# Reading an antibody interface on DsrE

Our target is DsrE, a sulfur reduction protein from Pseudomonadota. The site spans helices, strands and loops, and mixes hydrophobic side chains with charged ones.

Here is the target sequence: MRLCLLINPTDHWQHAVKYAHQLAMATEDKHQLIGVFFYGTAANIITDSQEQSKWQSLAKTPLYICRTMMDDFKLSDESLEQAFTVIGMAPWIGLMEQADRIVEII

And here is our starting antibody Fv: VH: QVQLVQSGAEVKKPGSSVKVSCKASGGSFRNSGTSWVRQAPGQGLEWMGGIIPIFGSTNYAQKFQGRVTITADESTSTAYMELSSLRSEDTAVYYCARTREGQPFQGFPYWGRGTLVTVSS VL: DIQMTQSPSTLSASVGDRVTITCRASEGIYSQLAWYQQKPGKAPKLLIYKASKLQSGVPSRFSGSRSGTEFTLTISSLQPDDFATYYCQQSVDYPFTFGGGTKVEIK

Every structure and outcome you'll meet is a computational prediction, with no laboratory measurement behind it.

Numbering is sequential along each chain. Antibody residues carry VH or VL, and unmarked residues belong to the target. We compare each mutant with the reference, our best design so far.

## 1. VH N31D/VL Y30K/K50A

Here's my read on VH N31D/VL Y30K/K50A: probably a large loss in predicted affinity. In the reference, VL Y30 in CDR-L1 lies against R67, M70, D77 and V86 and hydrogen-bonds to D71. VL K50 in CDR-L2 bonds to Q82, F84 and T85, while VH N31 has no stable partner. The mutant can't be placed reliably, but I suspect the VL swaps, which remove working side chains.

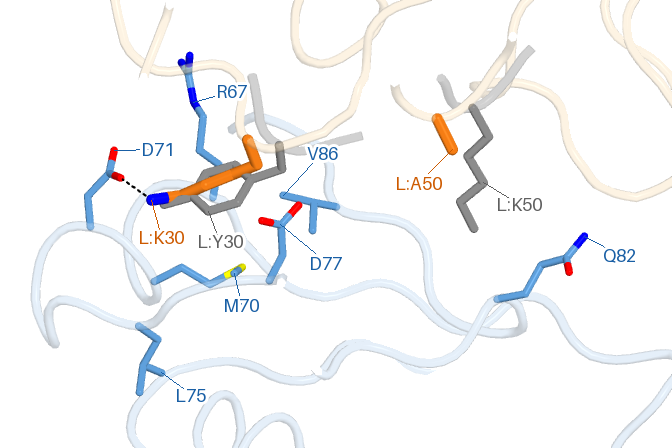
VL Y30K/K50A near target R67, M70, D71 and Q82, with old side chains gray, new ones orange and target residues blue. These views use one predicted model apiece and draw its polar contacts as dashes; the description keeps to bonds found in a majority of the models.

## 2. VH G102A/VL D93T

If I had to sum up the prediction for VH G102A/VL D93T in a word, it'd be neutral. VL T93 in CDR-L3 trades the salt bridge to R67 for packing on P91, and VH 102 in CDR-H3 still only grazes the target. That bridge seems dispensable here. We keep the reference.

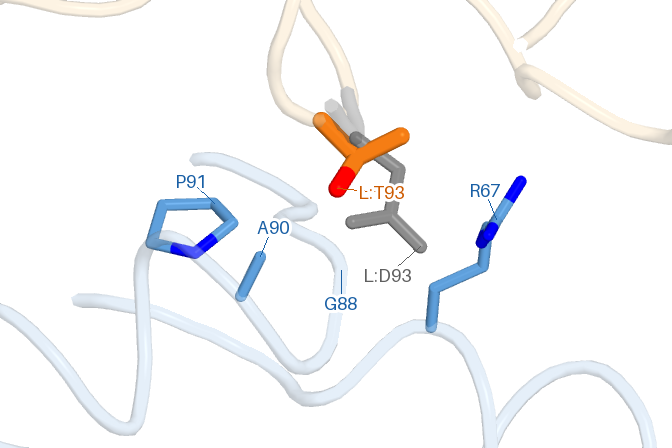
VL D93T beside target R67, G88, A90 and P91.

## 3. VL D93F/Y94Q

The VL D93F/Y94Q mutant's modelled engagement with the target likely fades sharply. No dependable pose emerges. Besides removing the R67 salt bridge, we replace the ring resting on A90 and P91 with a polar amide, plausibly a poor match for that nonpolar patch.

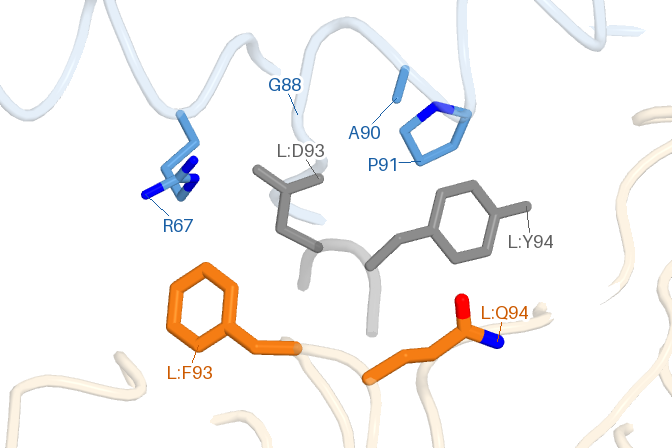
VL D93F/Y94Q beside target R67, A90 and P91.

## 4. VH F55I/F105Y

My read on VH F55I/F105Y is a probable loss in predicted affinity. In CDR-H2, VH I55 keeps L95 and Q98 but loses E97. In CDR-H3, VH Y105 retains the packing on Y64, I87, P91 and L95 and adds T85. Its hydroxyl may be unwelcome in such greasy surroundings, though either swap could be responsible.

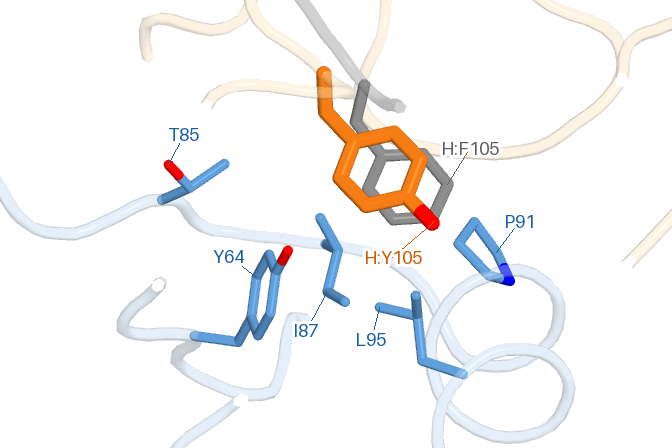
VH F105Y among target Y64, T85, I87, P91 and L95.

## 5. VH F105V/VL E27W/K50N

I'd sum up the prediction for VH F105V/VL E27W/K50N as much worse. We shrink the VH F105 ring, remove VL E27's salt bridge to R67, and shorten the lysine that reaches the Q82 and F84 backbone. With no trustworthy pose, we can't divide the blame.

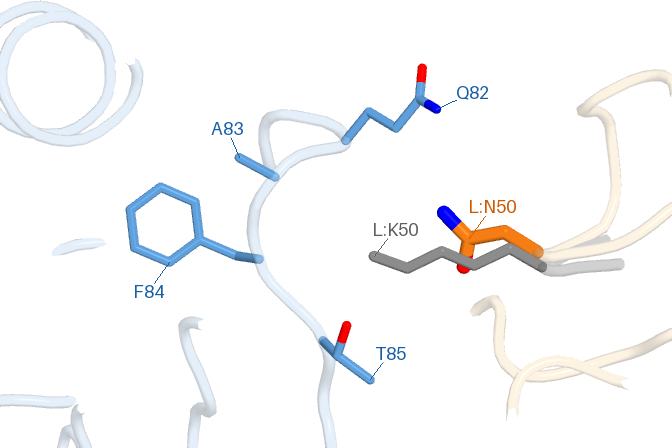
VL K50N near target Q82, F84 and T85.

## 6. VL Q32E/K53Y/Y94L

The VL Q32E/K53Y/Y94L mutant's predicted engagement likely fades. VL E32 turns a glancing contact into packing and a hydrogen bond to the V86 backbone. But VL Y53 loosens from Q82, VL L94 keeps P91 without A90, and VL K50 loses its bonds to Q82 and T85. Those losses may outweigh the gain.

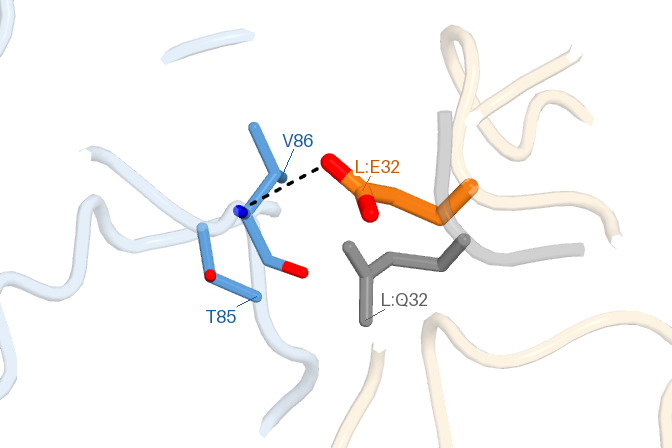
VL Q32E beside target T85 and V86.

## 7. VH F55Y/VL Y94M

Here's my read on VH F55Y/VL Y94M: probably a gain in predicted affinity. VH Y55 gives up its packing on L95 and Q98 and only brushes E97. Flexible, nonpolar VL M94 keeps P91, which VL F96 now also meets. The contacts don't readily explain the gain, but both swaps enter the reference.

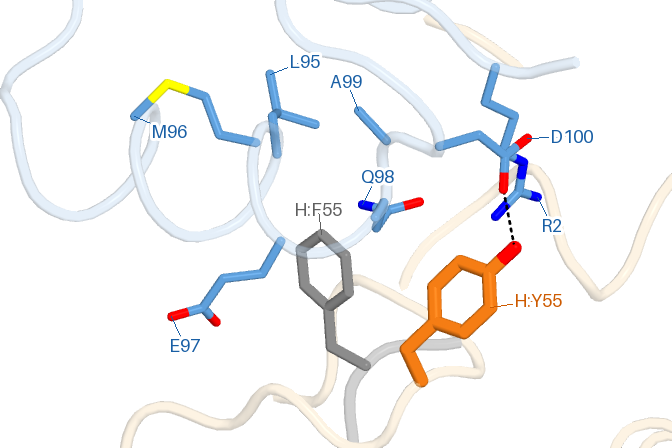
VH F55Y near target L95, E97 and Q98.

## 8. VH G102Q/F105L/VL Y30I

Summed up, the prediction for VH G102Q/F105L/VL Y30I is far worse. The model finds no convincing pose. VH G102 contributes little contact, so I suspect the lost rings. Leucine and isoleucine are hydrophobic but lack a broad, flat face, and isoleucine can't offer D71 a side-chain hydrogen bond.

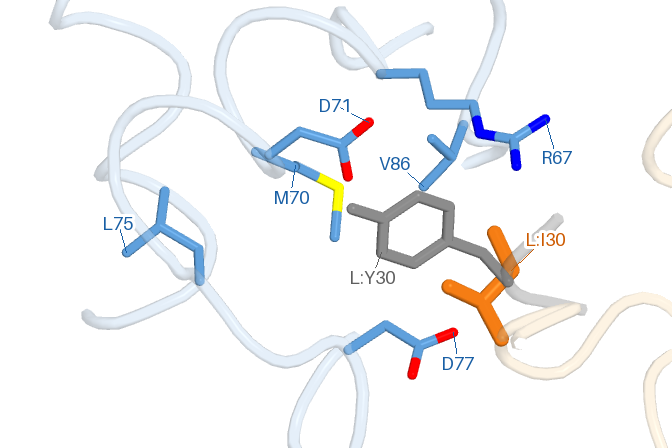
VL Y30I near target R67, M70, D71, D77 and V86.

## 9. VH Q103P/VL Q32E

The VH Q103P/VL Q32E mutant's modelled engagement likely drops steeply. VL E32 again bonds to the V86 backbone, and VH 103 has no lasting contact before or after. Yet VH F105 loses Y64 and I87, and VL Y30 loses R67. Perhaps proline reshapes CDR-H3, although a partly buried glutamate could also be costly.

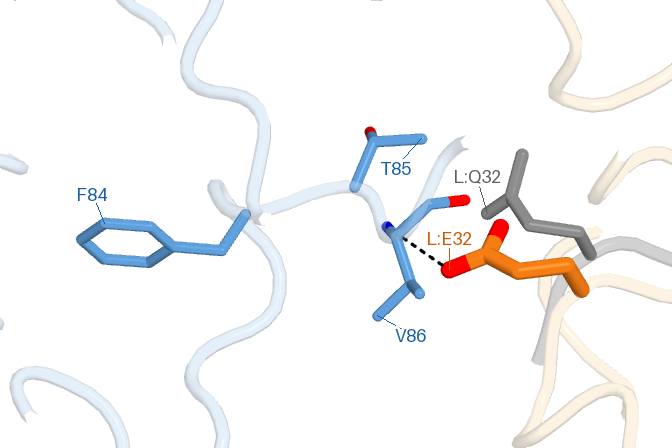
VL Q32E beside target F84, T85 and V86.

## 10. VH I52V/G102I/VL G28R

I read VH I52V/G102I/VL G28R as a probable gain in predicted affinity. VL R28 in CDR-L1 keeps the backbone bond to R67 and adds a hydrogen bond to the L75 backbone, a natural job for a long donor. VH V52 settles closer against Q98, while VH I102 skims K60, P62 and Y64. The swaps share the credit and all carry forward.

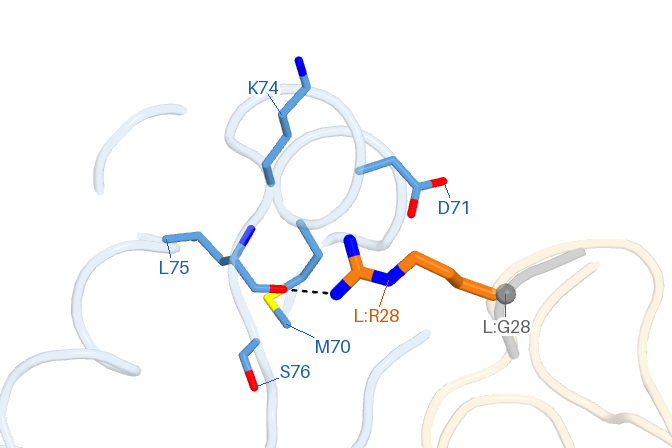
VL G28R near target D71, K74 and L75.

## 11. VH S57A/P104Y/VL M94F

In a word, the prediction for VH S57A/P104Y/VL M94F is better. VL M94 rests on A90 in the current reference, whereas VL F94 covers P91 too, and aromatic faces suit proline rings. VH A57 exchanges a hydrogen bond to E97 for packing on Q98, and VH 104 still just grazes Y64. Nearby, VH Y55 gains I34 and the VH I54 backbone bonds to R2. This becomes our reference.

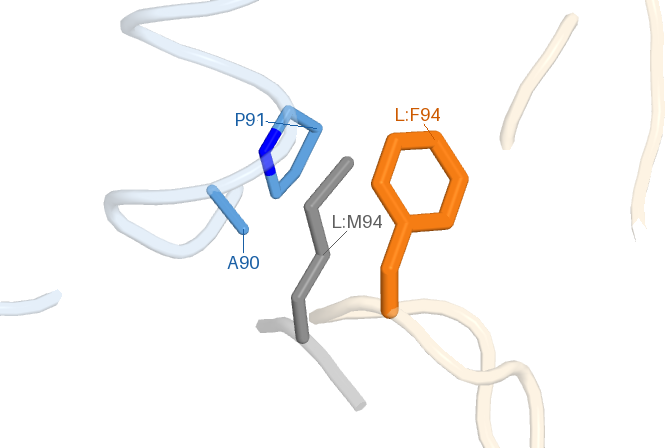
VL M94F beside target A90 and P91.

## 12. VL R28G/K53Y/F94L

The VL R28G/K53Y/F94L mutant's predicted engagement likely weakens. VL Y53 still meets Q82, and VL L94 still covers A90 and P91. Glycine at VL 28 keeps R67 but loses L75, and VH F105 slips off T85. The missing arginine is a plausible cause, though not an isolated one.

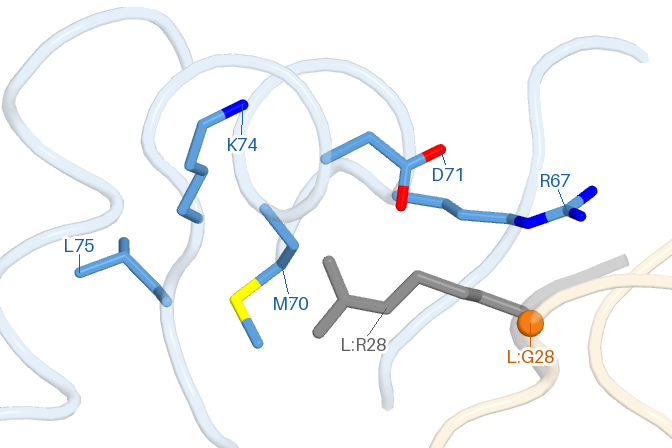
VL R28G near target R67, K74 and L75.

## 13. VH A57I/Y104M/VL R28Q

Here's my read on VH A57I/Y104M/VL R28Q: probably a loss in predicted affinity. Shorter, uncharged VL Q28 misses L75, and VH M104 loses the faint touch on Y64. Bulkier VH I57 adds I34 and L95, but VH Y55 loses Q98 and VH I54 switches from R2 to Q32. The extra bulk may displace its neighbors.

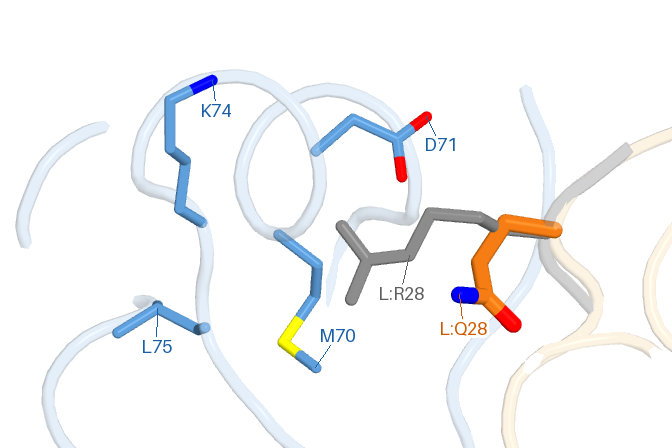
VL R28Q near target D71, K74 and L75.

## 14. VL R28G/V92D

I'd sum up the prediction for VL R28G/V92D as much worse. VL V92 in CDR-L3 nestles against R67, V86 and I87 and shares a backbone hydrogen bond with G88. Aspartate trades all that for a salt bridge to R67, the pose moves, and VL G28 loses contact. Charge seems a poor substitute for this close fit.

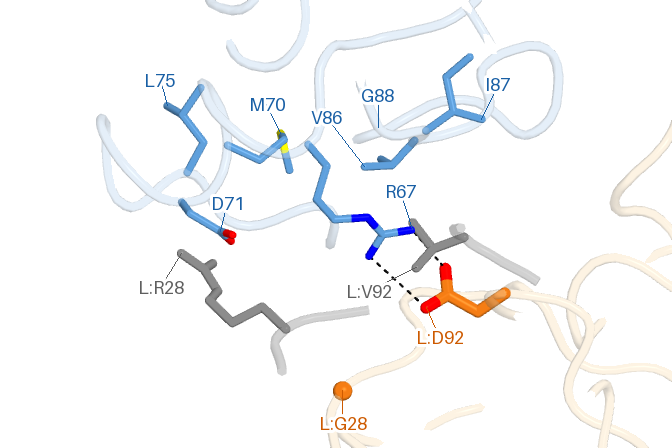
VL V92D/R28G near target R67, L75, V86, I87 and G88.

## 15. VH Y55L/VL V92Y/D93N

The VH Y55L/VL V92Y/D93N mutant's modelled engagement likely falls a long way. VL Y92 packs and bonds with R67 but abandons V86, I87 and G88, perhaps because it's too large. VL N93 loses R67, G88 and A90, while VH L55 exchanges I34 and Q98 for L95.

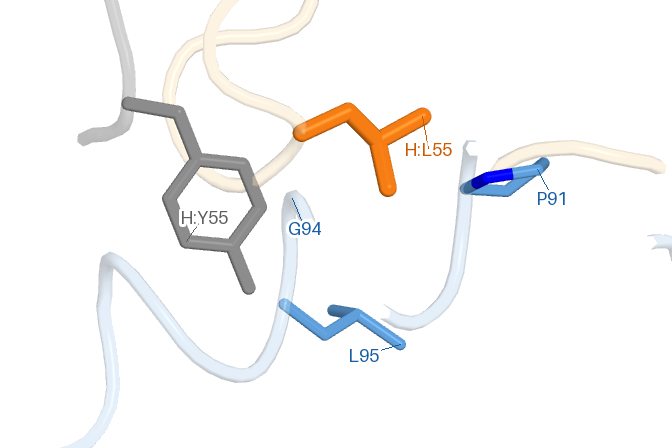
VH Y55L near target P91, G94 and L95, with the old binder laid onto the new pose.

## 16. VH F105S/VL Y30N

My read on VH F105S/VL Y30N is probably a large loss in predicted affinity. VH S105 leaves the hydrophobic patch and merely skirts Q82, F84 and T85. VL N30 only brushes the tyrosine's former partners and loses the D71 hydrogen bonds. Small polar side chains apparently can't fill these spaces.

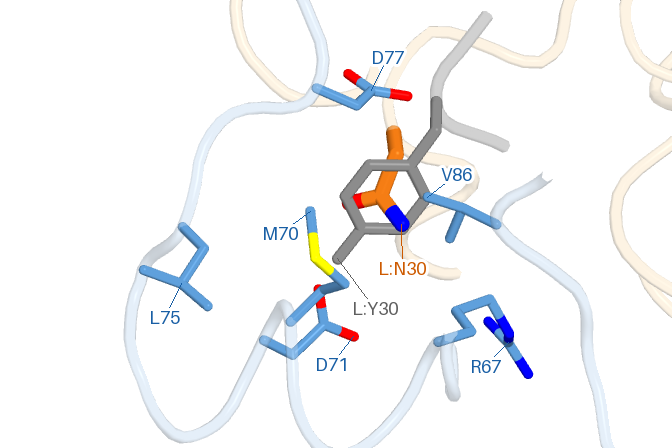
VL Y30N near target R67, M70, D71, D77 and V86.

## What this target wants

The best design comes from mutant 11 and carries VH I52V/F55Y/S57A/G102I/P104Y/VL G28R/Y94F. It is predicted to bind far better than the start, with a confidently modelled interface.

Here is its sequence: VH: QVQLVQSGAEVKKPGSSVKVSCKASGGSFRNSGTSWVRQAPGQGLEWMGGIVPIYGATNYAQKFQGRVTITADESTSTAYMELSSLRSEDTAVYYCARTREIQYFQGFPYWGRGTLVTVSS VL: DIQMTQSPSTLSASVGDRVTITCRASERIYSQLAWYQQKPGKAPKLLIYKASKLQSGVPSRFSGSRSGTEFTLTISSLQPDDFATYYCQQSVDFPFTFGGGTKVEIK

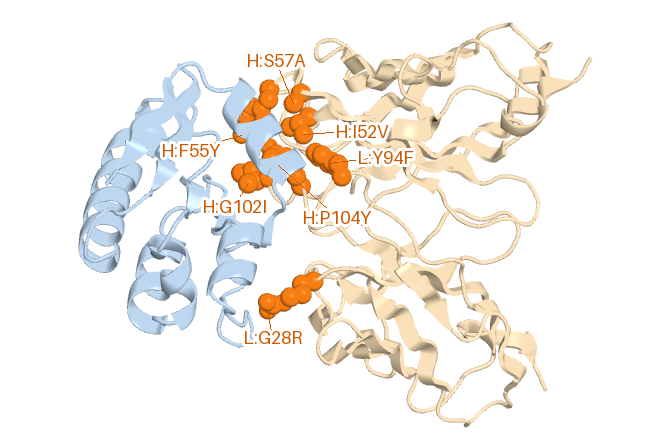
The whole final complex, with the target pale blue, the binder pale orange and side chains that differ from the start as orange spheres.

Since the swaps come in groups, each position's role is an inference. The predictions favor phenylalanine at VH 105 against Y64, I87, P91 and L95, tyrosine at VL 30 bonding to D71, and compact valine at VL 92 against V86 and I87.

Around that core, they favor arginine at VL 28 reaching L75, phenylalanine at VL 94 over A90 and P91, and tyrosine at VH 55 with a small VH 57 beside Q98. The favored design also keeps VL K50 on the Q82 and F84 backbone, VL E27 and VL D93 paired with R67, and VL R66 paired with D77, although threonine at VL 93 appears tolerated.

The predictions argue against shrinking the rings at VH 105 and VL 30, putting charge or bulk at VL 92, and placing glutamate at VL 32, even when a swap brings a new salt bridge or hydrogen bond.